Side-chain changes in a nanobody designed against bacterial ribonuclease H

The nanobody covers a mostly helical surface of bacterial ribonuclease H, made up of two helical stretches and part of the loop between them.

Target sequence: MKSVKLFSDGSCLGNPGAGGWAYILQYGDAIKKASGAEAMTTNNQMELTAAIMGLSALKQPCRVELFTDSEYVVKAISSWLAKWVATDFKGKKNADLWRRYLAAAAPHEIKASWVKGHAGHPQNEECDAMARAAAEAIKG

Starting nanobody sequence: EVQLVESGGGLVQPGRSLTLSCAASGFDIRVAVMGWYRQAPGKQRELVAAIMQEEKAYADSVKGRFTISRDNAKNSIYLQMNSLRPEDTALYYCAAIILRIREMYWGQGTQVTVSS

Predicted structure:
Amino acid sequence: MKSVKLFSDGSCLGNPGAGGWAYILQYGDAIKKASGAEAMTTNNQMELTAAIMGLSALKQPCRVELFTDSEYVVKAISSWLAKWVATDFKGKKNADLWRRYLAAAAPHEIKASWVKGHAGHPQNEECDAMARAAAEAIKG
Amino acid sequence: EVQLVESGGGLVQPGRSLTLSCAASGFDIRVAVMGWYRQAPGKQRELVAAIMQEEKAYADSVKGRFTISRDNAKNSIYLQMNSLRPEDTALYYCAAIILRIREMYWGQGTQVTVSS
């Protein structure tokens, strides 16, 4: 099973508002980058969408270390999702996005790691810039 | 065919312990959210504990007293129930939510009765 690093970030120019997401996948020297935008979304939705899109780009089962500055994404993956799934997301926001995450993640072994924003993590800083640029572009 | 078989229920005095077991077949428990649920007479079925990969979750009423665990080699999960109280009396169910297909499967249940 290949070991890959996935860096992800989301940005939103209002909450809700125009938003963007970005990821960088690394496997040795191989790098894949992507970004996208949503006209009306939230910070948490973009953070989660970035992870979903990165995982969905993988063509085979991998060991994935996910790096994000989203405490929401890291805490859910590491601590909350078991209960949320077991209770069918009762009273929880973003259930449909989390179900998309679970489908994308299912073939993989995921370890989520929180990174402090703007603390010298070049790949996450690049994702932040890409996500913000995408959000600005869709705003107008 | 997915099957979940619970065992370990019984009558115990308050303050004592029980261990419930659930043997799964037809799927690998590593790709599922596995859980213990309970239903007391006249009440709705409620989550007791869940495990997904290495993450565990508990209902507030059982935190610190109950522990869920899994044995991947035996394709089984367990519920260690300590400091049992009369309000823990219920039919306890093992359940599996297989993430890829979003289907939920239930065992037949095992009765736990906590009484003097």

All structures and binding effects described here are computed rather than measured, and may be mistaken. Residues are numbered sequentially along each chain, not by an antibody scheme.

In the starting design, binder Val33 and Ile97 rest on target Val85, while framework residues Tyr37 and Leu47 meet target Ala86. The binder's CDR2 loop lies along the target helix from Ser78 to Lys83, and CDR3 reaches target Arg99 and Leu102. Each candidate is built on and compared with the reference, the best design so far, which is initially the starting design.

Changing binder Glu55 to Gln, in CDR2, improves predicted binding. The glutamate only leans on target Ser78, whereas the glutamine touches Ser78, Ser79 and Ala82 and hydrogen bonds to the target backbone at Ile77, Trp80, Leu81 and Ala82. An amide can donate hydrogen bonds as well as accept them, which probably suits this stretch of backbone better than a carboxylate. This candidate becomes the reference.

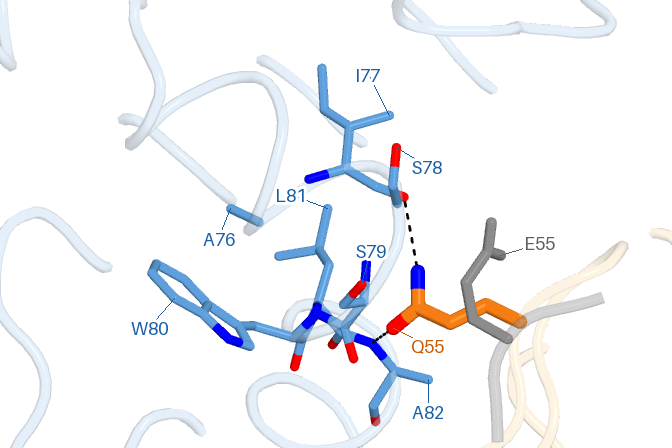
Binder Glu55 to Gln beside target Ala76 through Ala82, with the old side chain in gray, the new one in orange and target residues in blue. Only one of the repeated predictions is pictured each time, with dashes for its possible hydrogen bonds; the discussion ignores those that don't recur across predictions.

Binder Val33 to Trp, in CDR1, is predicted to be strongly deleterious. The tryptophan keeps the contact with target Val85, adds Ala82 and Ala86, and bonds to the Ala82 backbone. New contacts also appear at binder Val31, Gln53 and Gln55. These gains do not explain the outcome, though they may mean that the bulky ring forces the nanobody to sit differently. Val33 is retained.

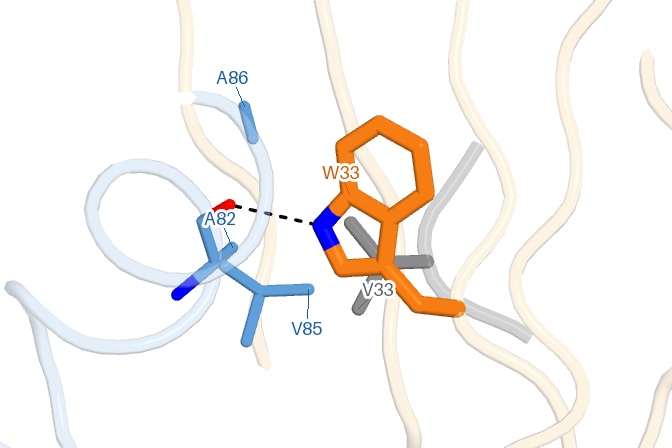
Binder Val33 to Trp, with target Ala82, Val85 and Ala86.

The candidate combining binder Ala57 to Glu in CDR2 with Arg102 to Glu in CDR3 is expected to be a much weaker binder and is set aside. In the reference, these positions lie against target Lys83 and Arg99, respectively, so acidic replacements might seem complementary. However, the candidate cannot be placed reliably on the target, leaving no contacts to interpret and no way to divide the loss between the changes.

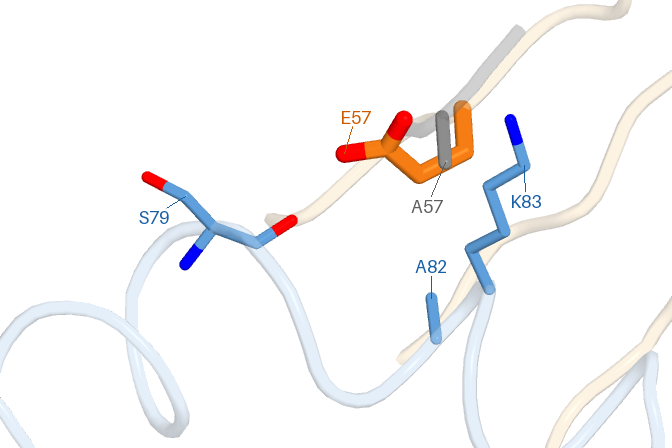
Binder Ala57 to Glu, with target Ser79, Ala82 and Lys83.

Predicted binding is essentially unchanged by binder Ile97 to Val, in CDR3. Both side chains sit against target Val85, suggesting that the extra carbon of isoleucine is dispensable. Binder Gln55 picks up a hydrogen bond to the backbone of target Ser78 without evident benefit, and the reference stays as it is.

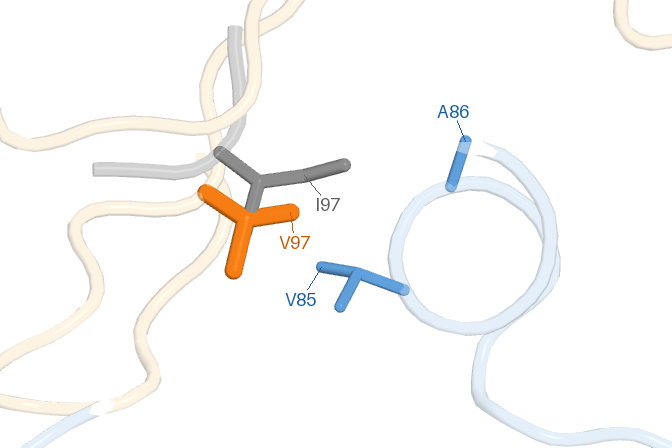
Binder Ile97 to Val, with target Val85 and Ala86.

Together, binder Tyr58 to Ala in CDR2 and Leu99 to Ser in CDR3 are predicted to be neutral. Position 58 only grazes target Lys83 with either side chain. The serine maintains the leucine's contact with target Leu102, and binder Ile97 gains one with target Ala86. Neither large side chain appears essential, and neither change is carried forward.

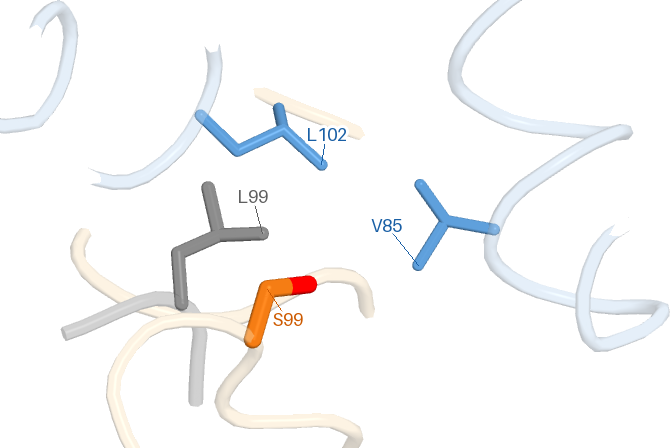
Binder Leu99 to Ser, with target Val85 and Leu102.

With binder Val33 to Met, predicted affinity is about the same. The methionine extends from target Val85 to Ala86, and binder Met52 now also meets Val85. A flexible chain can presumably adapt to a space that the rigid tryptophan cannot, but the added contact brings no clear advantage, so valine stays.

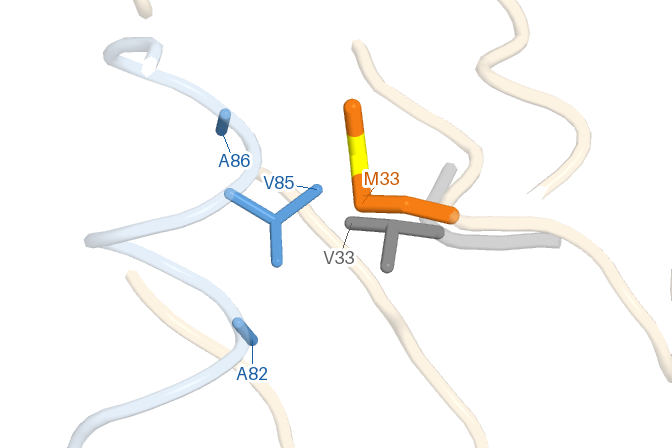
Binder Val33 to Met, with target Ala82, Val85 and Ala86.

Binder Tyr58 to Asp leaves predicted binding unchanged and is not adopted. Like the tyrosine, the aspartate makes only glancing contact with target Lys83. The position is probably too peripheral for an opposite charge to be useful.

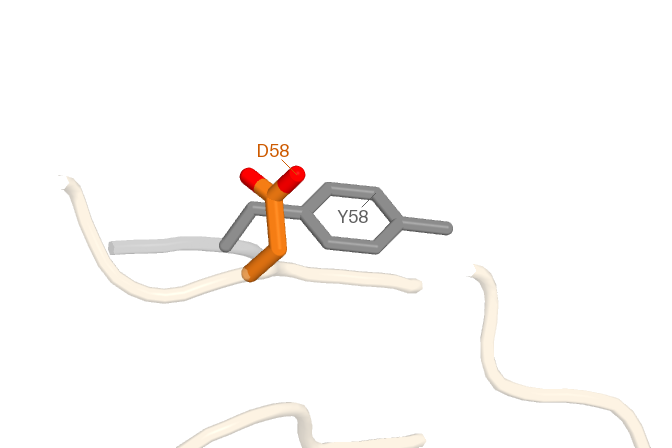
Binder Tyr58 to Asp, with no target residue near enough to be drawn.

Changing binder Gln55 to Asp is predicted to diminish binding. The aspartate still touches target Ser78 and Ser79, but loses the contact with Ala82 and all of the glutamine's backbone hydrogen bonds. Both acidic residues fare worse here than glutamine, which supports the inference that the site favors a neutral hydrogen bond donor with enough reach. The reference keeps Gln55.

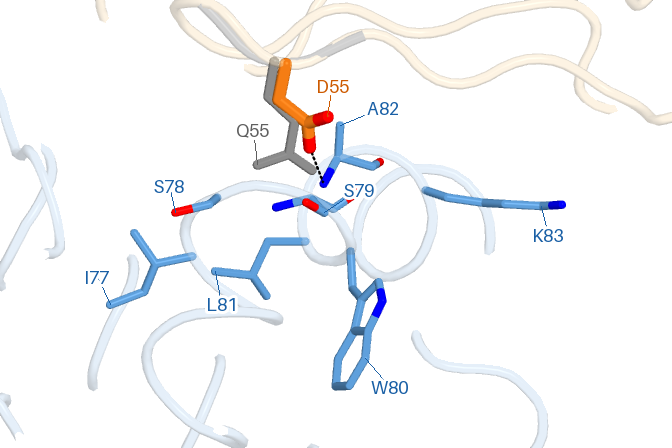
Binder Gln55 to Asp, with target Ile77 through Lys83.

Binder Arg102 to Lys is predicted to be neutral. Either residue lies against target Arg99 and places one positive charge near another. The exchange seems to preserve both the contact and any repulsion, and the reference is unaltered.

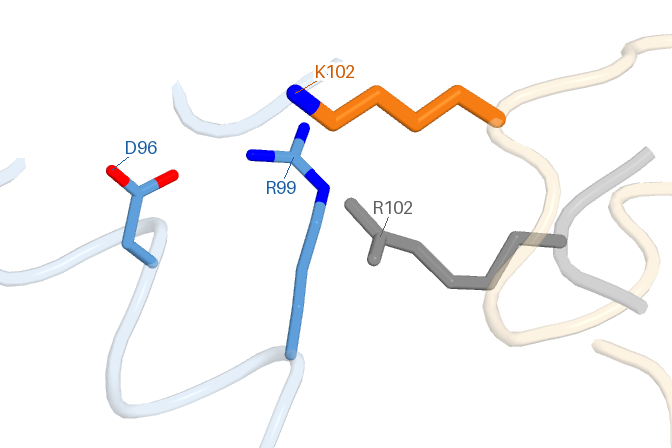
Binder Arg102 to Lys, with target Asp96 and Arg99.

For binder Ile97 to Leu, predicted affinity is far lower, and the change is dropped. Leucine touches target Val85 just as isoleucine does, so the contacts offer no explanation. One possibility is that the position needs a side chain that branches next to the backbone, as isoleucine and valine do and leucine does not.

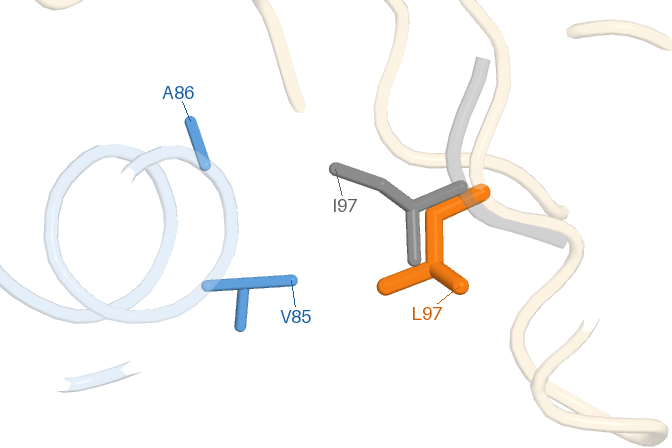
Binder Ile97 to Leu, with target Val85 and Ala86.

Pairing binder Ile97 to Val with Met104 to Arg, both in CDR3, is predicted to boost binding. The methionine has no consistent contact with the target, whereas the arginine hydrogen bonds to the backbone of target Val85 and Ala86. Binder Val97 remains on target Val85, binder Val33 gains contact with target Ala82, and binder Gln55 bonds to the target backbone at Ser78. Because Ile97 to Val alone is neutral on the same reference, the arginine is the likely source of the gain. Both changes enter the reference.

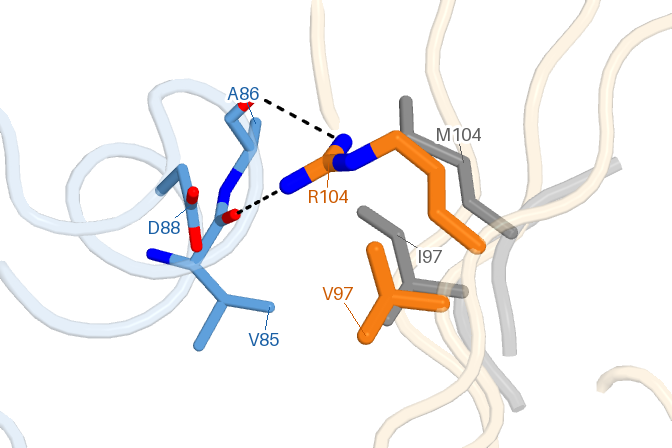
Binder Ile97 to Val and Met104 to Arg, with target Val85, Ala86 and Asp88.

A candidate carrying binder Val33 to Asn and Gln53 to Gly is expected to bind about as well as the reference. The asparagine trades valine's packing against target Ala82 for a hydrogen bond to its backbone, and touches target Val85 and Ala86. The glycine, in CDR2, gives up a faint contact with target His108, and binder Gln55 loses its bond to target Ser78. Gains and losses may cancel, or each may be small. Neither change is kept.

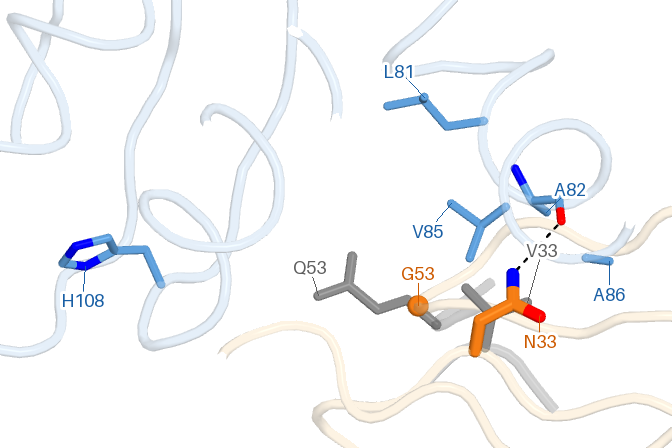
Binder Val33 to Asn and Gln53 to Gly, with target Leu81, Ala82, Val85, Ala86 and His108.

Predicted binding is reduced when binder Leu99 to Arg accompanies Arg104 to Asp. The new arginine at binder position 99 still meets target Leu102, but the aspartate makes no lasting contact, and the bonds to the backbone of target Val85 and Ala86 disappear. That loss is a plausible cause, although the paired changes cannot be separated here. The candidate is discarded.

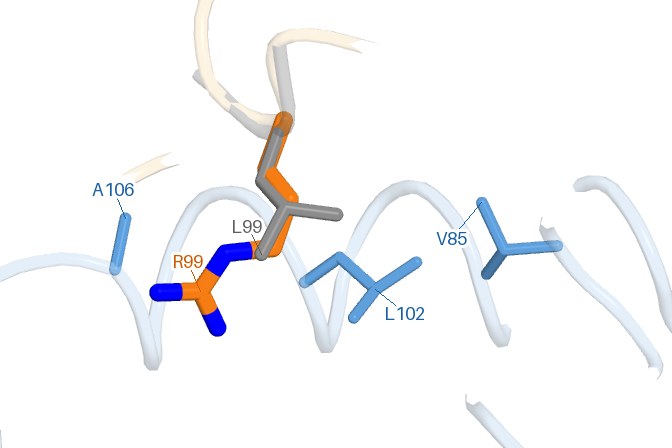
Binder Leu99 to Arg, with target Val85, Leu102 and Ala106.

Binder Arg102 to Tyr is predicted to be strongly beneficial. Where the arginine touches only target Arg99, the tyrosine settles among target Val85, Phe89, Arg99 and Leu102 and hydrogen bonds to Asp88. Binder Arg104 also gains a salt bridge with target Asp88. The aromatic ring probably suits this largely hydrophobic patch better than arginine or lysine, while its hydroxyl finds a polar partner. The reference now includes Tyr102.

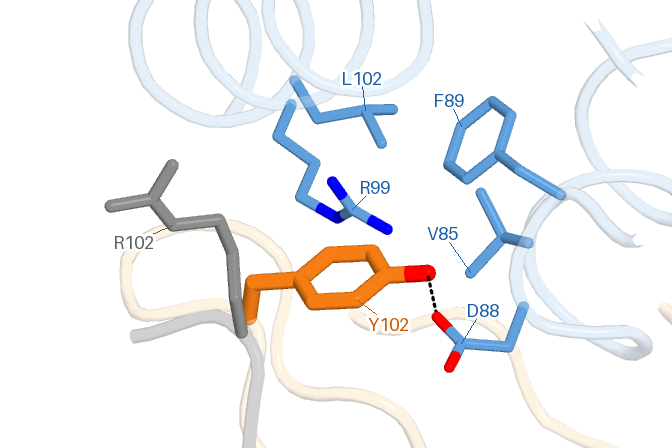
Binder Arg102 to Tyr, with target Val85, Asp88, Phe89, Arg99 and Leu102.

Changing binder Arg104 to Tyr lowers predicted affinity. The tyrosine lies against target Asp88 and bonds to the backbone of Val85 and Asp88, but the salt bridge and the bond to target Ala86 are gone. Binder Val33 also parts from target Ala82. Neutral hydrogen bonds apparently do not make up for the arginine's charged group, so Arg104 remains.

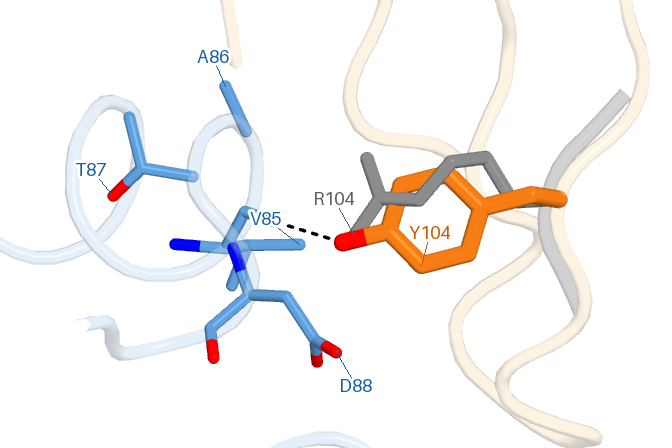
Binder Arg104 to Tyr, with target Val85, Ala86, Thr87 and Asp88.

Binder Ala50 to Phe, in CDR2, sharply reduces predicted binding. The alanine touches only target Ala82, while the ring also spreads over Lys83 and Ala86. Around it, binder Val33, Met52 and Gln55 lose their packing against target Ala82, Leu81 and Ser78, respectively. This pattern suggests that the large side chain wedges its neighbors away from the helix. Ala50 is retained.

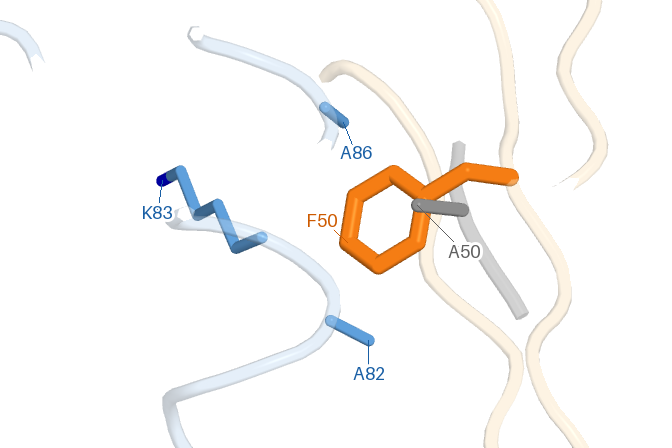
Binder Ala50 to Phe, with target Ala82, Lys83 and Ala86.

With its Arg104 changed to Glu, the nanobody is expected to be a weaker binder. The glutamate finds no stable partner, forfeiting the backbone bonds to target Val85 and Ala86 and the salt bridge with Asp88. Binder Tyr102 loses its bond to target Asp88 and its contact with target Leu102, which binder Met52 now touches, and binder Val33 leaves target Ala82. A carboxylate cannot donate to backbone carbonyls and may be repelled by Asp88, an interpretation that also fits the earlier aspartate candidate. The change is not adopted.

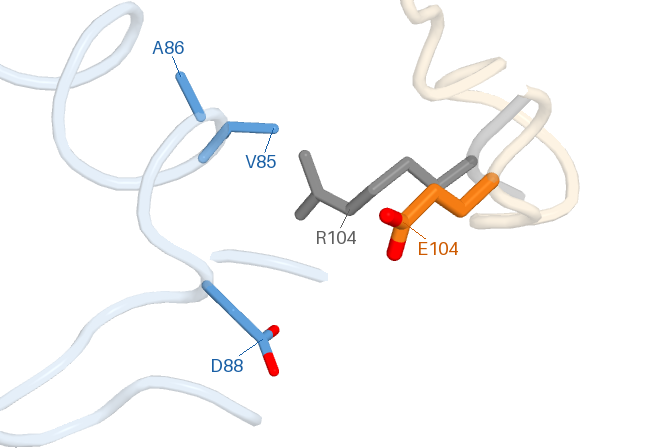
Binder Arg104 to Glu, with target Val85, Ala86 and Asp88.

The best design overall carries Glu55 to Gln, Ile97 to Val, Arg102 to Tyr and Met104 to Arg. Its predicted affinity is far higher than that of the starting design, and its interface is modelled with confidence.

Final nanobody sequence: EVQLVESGGGLVQPGRSLTLSCAASGFDIRVAVMGWYRQAPGKQRELVAAIMQEQKAYADSVKGRFTISRDNAKNSIYLQMNSLRPEDTALYYCAAVILRIYERYWGQGTQVTVSS

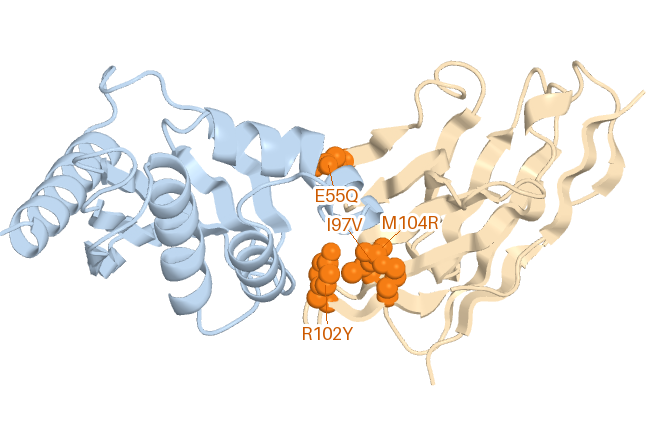
The whole final complex, with the target in pale blue, the binder in pale orange and the side chains that differ from the start as orange spheres.

The predictions favor a binder that fits closely over target Ala82, Val85 and Ala86 and anchors itself around them. At binder position 55, they favor glutamine, whose amide bonds to the target backbone between Ile77 and Ala82. At position 102, they favor tyrosine, with its ring against target Val85, Phe89, Arg99 and Leu102 and a hydrogen bond to Asp88. At position 104, they favor arginine, which engages both the target backbone and the charge of Asp88. Compact side chains suit the center: alanine at binder position 50, valine or isoleucine at 97, and valine at 33, where methionine and asparagine also appear tolerated. Binder Tyr37, Leu47 and Met52 contribute contacts but are not varied, while positions 53, 58 and 99 seem more permissive.

The predictions disfavor large aromatic residues at binder positions 33 and 50, leucine at 97, acidic residues at 55 or 104, tyrosine in place of Arg104, and the pair of glutamates at 57 and 102. On this surface, they reward a side chain that matches the local shape and hydrogen bonding over one that simply touches more of the target.